# Side-chain edits in a minibinder against VacJ

Target, VacJ from Neisseriaceae: MYEVNRSVFIVVPREPFWQWLSNLPHSDLGDLTLAELQQDANSYLVPACQNIDEVWDEIEARTETIFAAELADWCDDESYWPDLTAELFNEWFNVQISSIVTDLADEPIEREAFADLDLNLN

Starting binder, 66 residues: LSFEERVAEEVVSLTRSGEVQTQRDIRQVFLARSREHGMTVLEGRKQVRAFLRVAKARLEELRAAQ

Co-folded model of the target and the binder:
């Protein structure tokens, strides 16, 4: 097992996010529940932190980016988005922090950028 | 063809016609077809990242074959 130079936090949706998602005009959620979203919430990596307060500093520096990432998974039409403020972010999500990450995989961590694909086909 | 392979070929066709232009367009196609295929919303969402790698590889393969 390996140590990694990262800390992690999980962005768990709360009821205000669920209400926003449920009210989107094009959203077909089927039998999805808020509880199901909360069981498999998104994880984010930041540079290794010594304590929880340092992880919060990294989150606060990136709040708008994190909030936008959560909304864009479900709706990329920004006309439906709230203001991406720290106040709303904290109302819409519960953040769960872990400063120490242990890697149990044998292979090194691999990363792939979220860059747009080149879709030019002749 | 597997389900993923069929959707990847549809993405290629839509890219050639100009109807698919971004990675988000590809995501929306996969999510729509996954629901039609009988996958739950969460099943589709969990597989979309792996699908994007398949679609990207297919598009790159076609460009290299020009």
């Amino acid at each position: 097992m390996y140590e990694v130079n990262r800390s992690v936090f999980i962005v768990v949706p709360r009821e205000p996010f669920w209400q926003w998602l449920s009210n989107l005009p094009h959203s077909d959620l089927g039998d999805l529940t808020l509880a199901e979203l909360q069981q498999d919430a998104n994880s984010y990596l930041v540079p290794a932190c010594q304590n929880i307060d340092e992880v919060w500093d990294e989150i606060e520096a990136r709040t708008e980016t994190i909030f936008a990432a959560e909304l864009a998974d479900w709706c990329d039409d920004e006309s439906y988005w709230p203001d991406l403020t720290a106040e709303l972010f904290n109302e819409w999500f519960n953040v769960q922090i872990s400063s120490i990450v242990t890697d149990l995989a044998d292979e090194p961590i691999e990363r792939e950028a979220f860059a747009d694909l080149d879709l030019n086909l002749n | 063809l597997s389900f993923e392979e069929r959707v990847a070929e549809e993405v290629v066709s839509l890219t050639r016609s100009g109807e698919v232009q971004t990675q988000r367009d590809i995501r929306q196609v996969f999510l729509a077809r996954s629901r039609e295929h009988g996958m739950t919303v969460l099943e589709g969402r969990k597989q979309v990242r792996a699908f994007l790698r398949v679609a990207k590889a297919r598009l790159e393969e076609l460009r290299a074959a020009q």

The site combined acidic residues with hydrophobic patches. The binder's third helix made most of the starting contacts, running from target L29, L32 and W74, past target D40 and D73, to a loop carrying target F114, L117 and L121. Helix 1 also met that loop, while helix 2 reached target D28 and D76.

All structures and binding outcomes here were computed by a predictive model, and none was measured. Each design was made from the best one so far, called the reference, and compared with it. Residues belong to the binder unless labelled as the target's.

## Design 1: R to I at position 16

For R to I at position 16, the model expected binding to hold. R16, in helix 1, had rested against target L121, whereas the isoleucine could not be placed with confidence. The arginine's contact therefore seemed dispensable. The starting binder remained the reference.

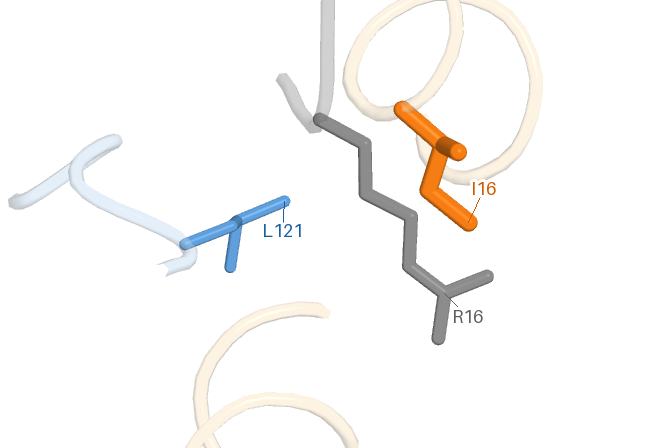
R to I at position 16 beside target L121, with the old side chain gray, the new one orange and target residues blue. Throughout, dashed lines are the polar contacts of just the one model drawn; only those that persist from model to model count as bonds in the text.

## Design 2: Q to R at position 66

Under Q to R at position 66, predicted binding was essentially unaffected. The terminal glutamine had touched and hydrogen-bonded to target N122, while arginine found no lasting partner. Elsewhere, R63 gained a hydrogen bond to the backbone of target N120, and R45 lost its packing and salt bridge with target D73. The edit was not kept.

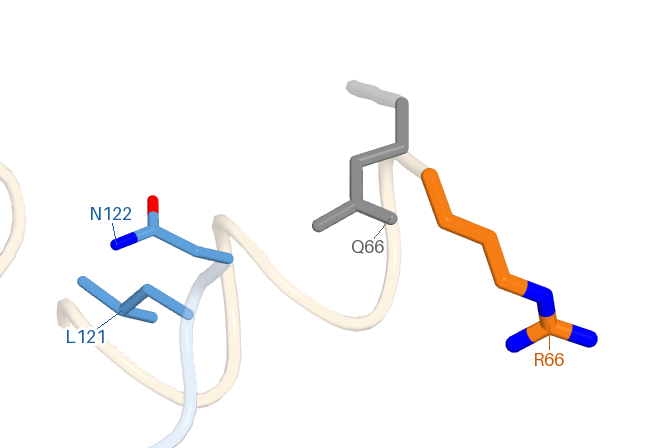
Q to R at position 66, with target L121 and N122.

## Design 3: R to V at position 45

The binder was altered by R to V at position 45, and its modelled grip tightened. Valine, in helix 3, still lay against target D73 and W74, without arginine's salt bridge to the former. Helix 2 became more engaged: Q23 and R27 hydrogen-bonded to the backbones of target L117 and D73, respectively, and I26 met target L117.

The smaller side chain may have let helix 2 settle closer, outweighing the further loss of salt bridges from K46 to target D40 and K56 to target E112. This design became the reference.

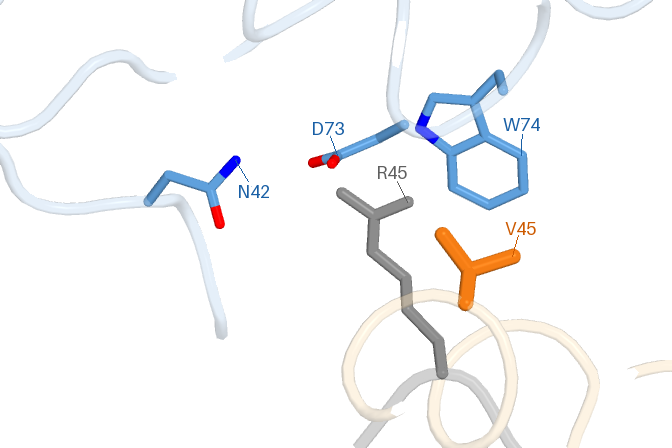
R to V at position 45, with target N42, D73 and W74.

## Design 4: R to E at position 24

What R to E at position 24 produced was tighter predicted binding. R24, in helix 2, had formed a salt bridge with target D76. Glutamate instead lay against target C75 and D76 and hydrogen-bonded to the latter's backbone. K46 regained its salt bridge with target D40, although L42 left target L37 and Q66 lost a backbone bond to target L121. Backbone recognition perhaps mattered more here than pairing opposite charges. The edit joined the reference.

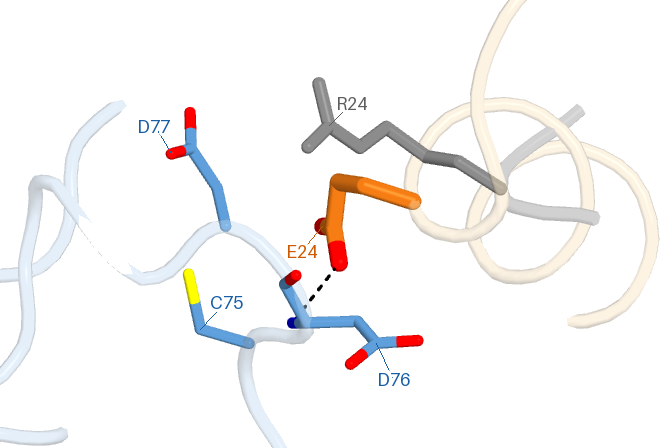
R to E at position 24, with target C75, D76 and D77.

## Design 5: T to S at position 22

With T to S at position 22, computed binding held. Both side chains only grazed target L119 from a binder loop, so threonine's extra methyl group apparently contributed little. The reference kept T22.

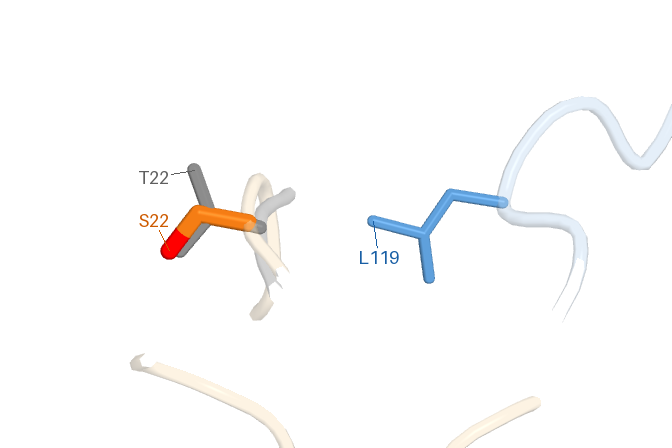
T to S at position 22, with target L119.

## Design 6: L to Y at position 52 and L to V at position 62

For L to Y at position 52 together with L to V at position 62, the model expected binding to rise. Both sat in helix 3. Tyrosine preserved leucine's packing against target L117 and added a hydrogen bond to target D76, as a ring tipped with a hydroxyl can. V62 brushed target L121, where L62 had made no consistent contact. The tyrosine offered the more obvious explanation, but neither edit was tested alone. Both entered the reference.

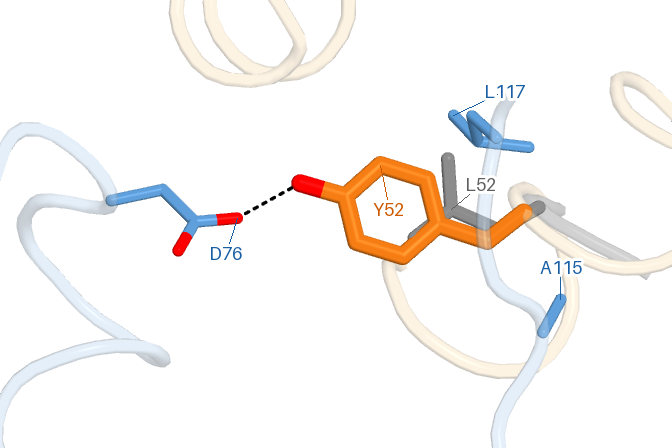
L to Y at position 52, with target D76, A115 and L117.

## Design 7: R to S at position 27

Under R to S at position 27, predicted binding was far worse. From helix 2, R27 had hydrogen-bonded to the backbones of target D73 and W74 and leaned on that tryptophan. Serine, presumably too short, made no stable contact. The neighbouring Q23 and E24 also lost their hydrogen bonds to target D76, suggesting that arginine anchored this stretch. The reference kept R27.

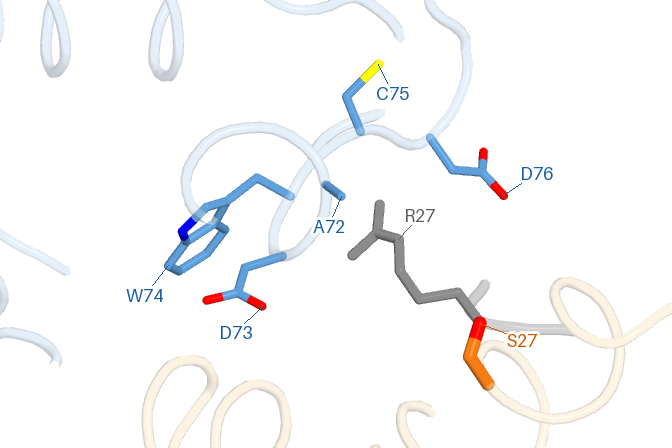
R to S at position 27, with target A72, D73, W74, C75 and D76.

## Design 8: Q to S at position 28

The binder was altered by Q to S at position 28, which loosened its modelled grip. Q28, in helix 2, had only skimmed target H26, and serine lost even that. E24 left target D77 and sat near the like charge of target D76, while K46 gained a hydrogen bond to target N42. The cost may thus have been indirect. The edit was dropped.

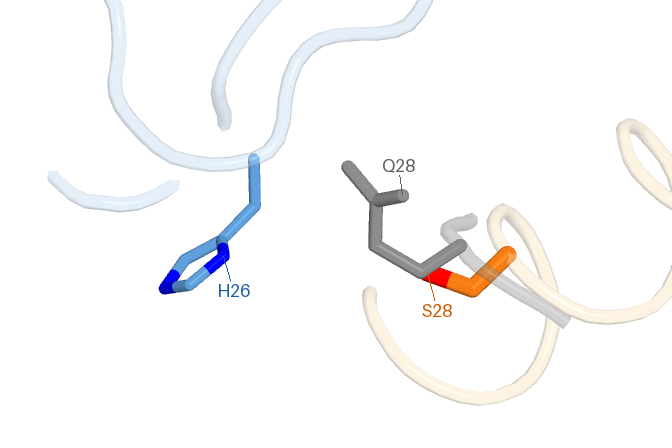
Q to S at position 28, with target H26.

## Design 9: V to P at position 45

What V to P at position 45 produced was much weaker predicted binding. Proline touched target D73 and W74 as valine had, but Q23 lost its hydrogen bond to target D76, and E24 lay close to that same acid. Proline lacks the backbone NH that a helix uses, so it probably distorted helix 3. V45 stayed.

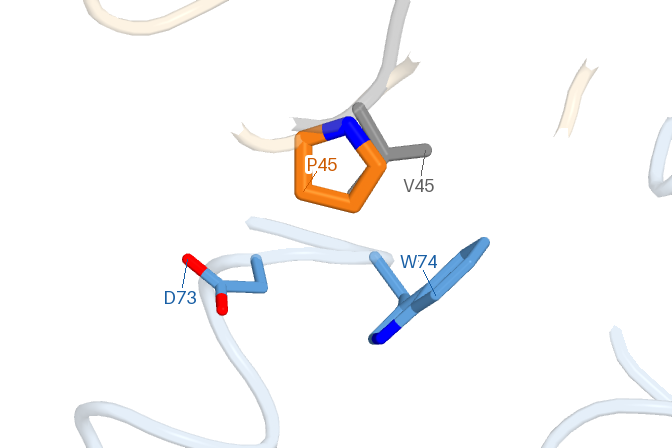
V to P at position 45, with target D73 and W74.

## Design 10: E to A at position 24 and R to I at position 27

With E to A at position 24 and R to I at position 27, computed binding worsened sharply. Alanine scarcely reached target D76, isoleucine rested against it, and the hydrogen bonds from both positions to the target backbone disappeared. Y52 also lost its bond to target D76, and K46 its salt bridge to target D40. Removing R27 could have sufficed, judging by design 7, so alanine's share was unclear. Neither edit was kept.

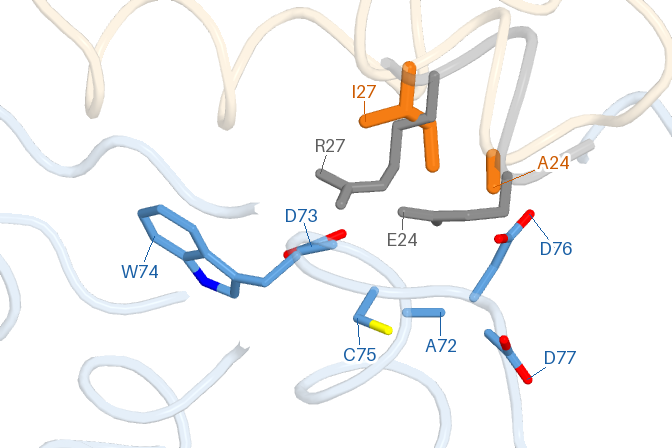
E to A at position 24 and R to I at position 27, with target A72 through D77.

## Design 11: R to F at position 49

For R to F at position 49, the model expected binding to fall steeply. Both side chains lay against target F114 from helix 3, and the contacts did not explain the drop. Arginine's charge or flexibility may have suited the acidic surroundings better than a rigid, neutral ring. R49 stayed.

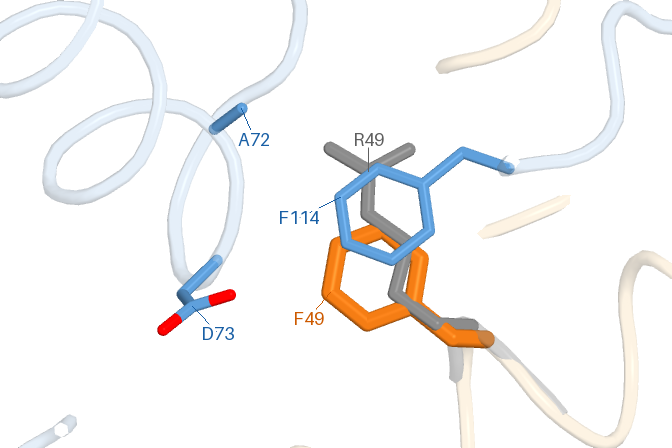
R to F at position 49, with target A72, D73 and F114.

## Design 12: Q to L at position 21

Under Q to L at position 21, predicted binding was worse. This loop position made only glancing contact with target L119 either way. However, T15 lost its packing with target L119 and K56 with target L117, hinting that the target loop sat less snugly. The edit was set aside.

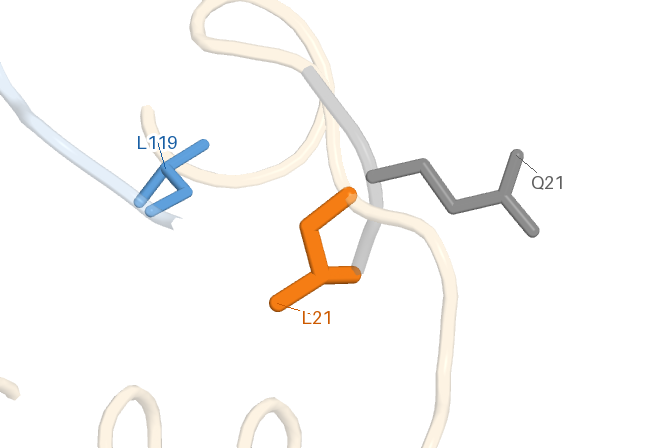
Q to L at position 21, with target L119.

## Design 13: V to Y at position 41

The binder was altered by V to Y at position 41, and its modelled grip stayed much as it was. Valine, early in helix 3, had touched target L29, and tyrosine reached target L32 and W74 as well. The patch apparently had room for a ring without rewarding it. The reference kept V41.

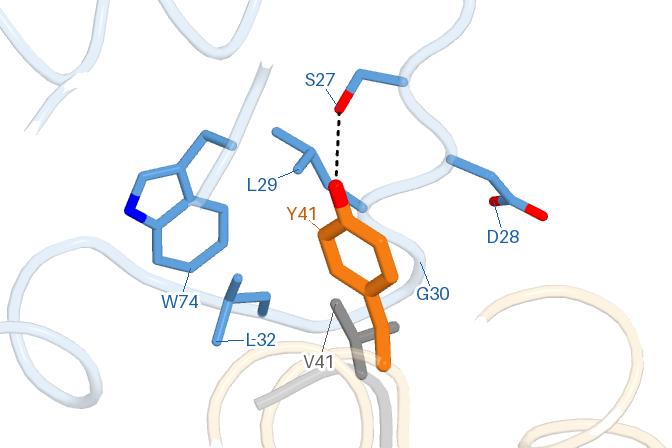
V to Y at position 41, with target residues including L29, L32 and W74.

## Design 14: L to M at position 59

What L to M at position 59 produced was weaker predicted binding. Both residues met target L121 from helix 3, although branched leucine may have fitted better than flexible methionine. R63 gained contact with target L121, while the distant K46 traded its packing and salt bridge with target D40 for a hydrogen bond to target N42. L59 stayed.

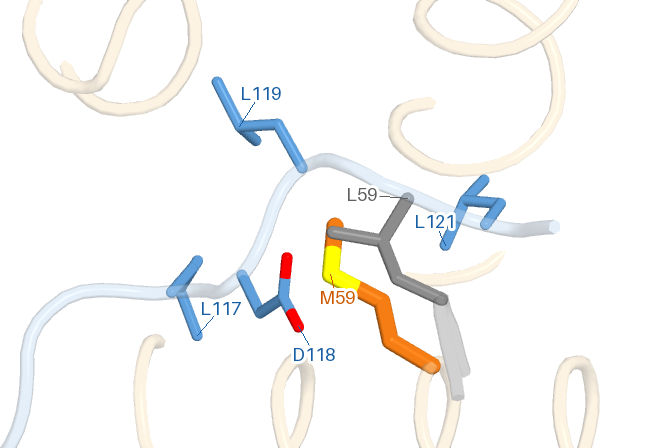
L to M at position 59, with target L117, D118, L119 and L121.

## Design 15: R to M at position 16 and Y to I at position 52

With R to M at position 16 and Y to I at position 52, computed binding worsened greatly. Methionine gave up only a faint contact with target L121. Isoleucine lost tyrosine's hydrogen bond to target D76 and its packing with target L117, merely brushing target D76 and A115. Position 52 seemed the likelier cause, given design 1, but the pairing left that unproven. Neither edit was kept.

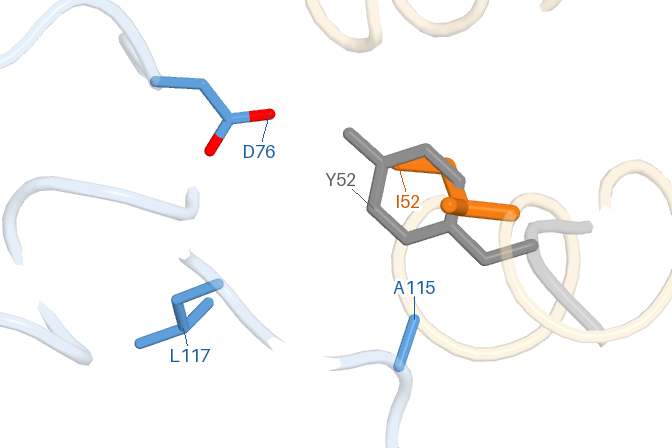
Y to I at position 52, with target D76, A115 and L117.

## Design 16: R to H at position 16

For R to H at position 16, the model expected binding to hold. Histidine settled against target L121, which arginine only grazed in the reference. As in design 1, contact from this position appeared to matter little. The reference was unchanged.

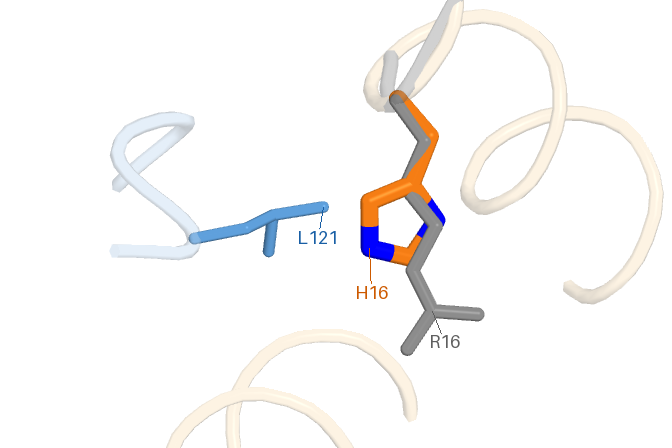
R to H at position 16, with target L121.

## Design 17: Q to R at position 21 and R to K at position 49

Under Q to R at position 21 and R to K at position 49, predicted binding was worse. Position 21 remained at the fringe of target L119. Lysine kept the contact with target F114 and added a salt bridge to target D73, but Q23 lost its hydrogen bond to target D76, and E24 its packing with target D76 and D77. Those losses may have outweighed the new bridge, though they could not be assigned to either edit. Both edits were dropped.

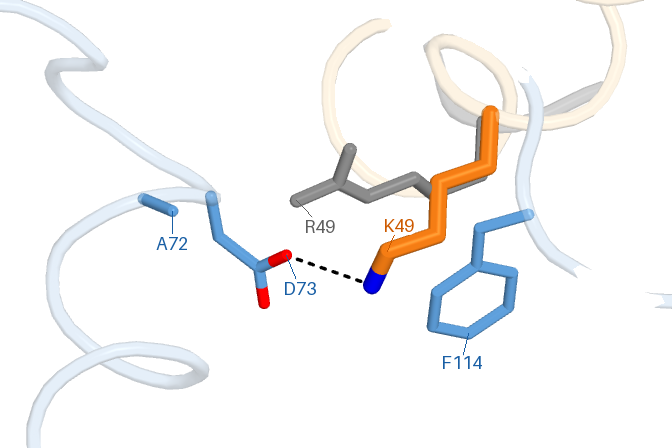
R to K at position 49, with target A72, D73 and F114.

## The final reference

Design 6 ranked best overall: LSFEERVAEEVVSLTRSGEVQTQEDIRQVFLARSREHGMTVLEGVKQVRAFYRVAKARLEEVRAAQ

It carried R to E at position 24, R to V at position 45, L to Y at position 52 and L to V at position 62. Its predicted binding was far better than the starting binder's, and its interface was modelled with confidence.

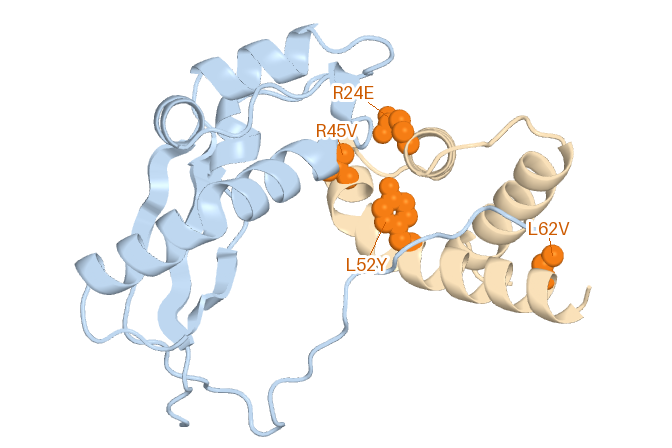
The final complex, with the target pale blue, the binder pale orange and the side chains that differ from the start as orange spheres.

## What the predictions favored against VacJ

Around target D73 to D77, the predictions favored hydrogen bonds and close fit over simple charge pairing. Arginine at 27 and glutamate at 24 bonded to the target backbone, while Q23 and Y52 each linked target D76 to target L117. Position 45 did best with compact, nonpolar valine against target D73 and W74.

Along the target loop, they favored arginine at 49 beside target F114, leucine at 59 beside target L121 and glutamine at 21 near target L119. Glutamine at 28 was also worth keeping despite its light contact. T15, I26, R35, L42, K46, R53, K56 and R63 supplied further packing and salt bridges but were never varied. Positions 16, 22, 41 and 66 tolerated the single edits tried, without gain.

The predictions argued most strongly against a short side chain at 27, proline at 45, phenylalanine at 49 and, on the evidence of paired edits, giving up tyrosine at 52.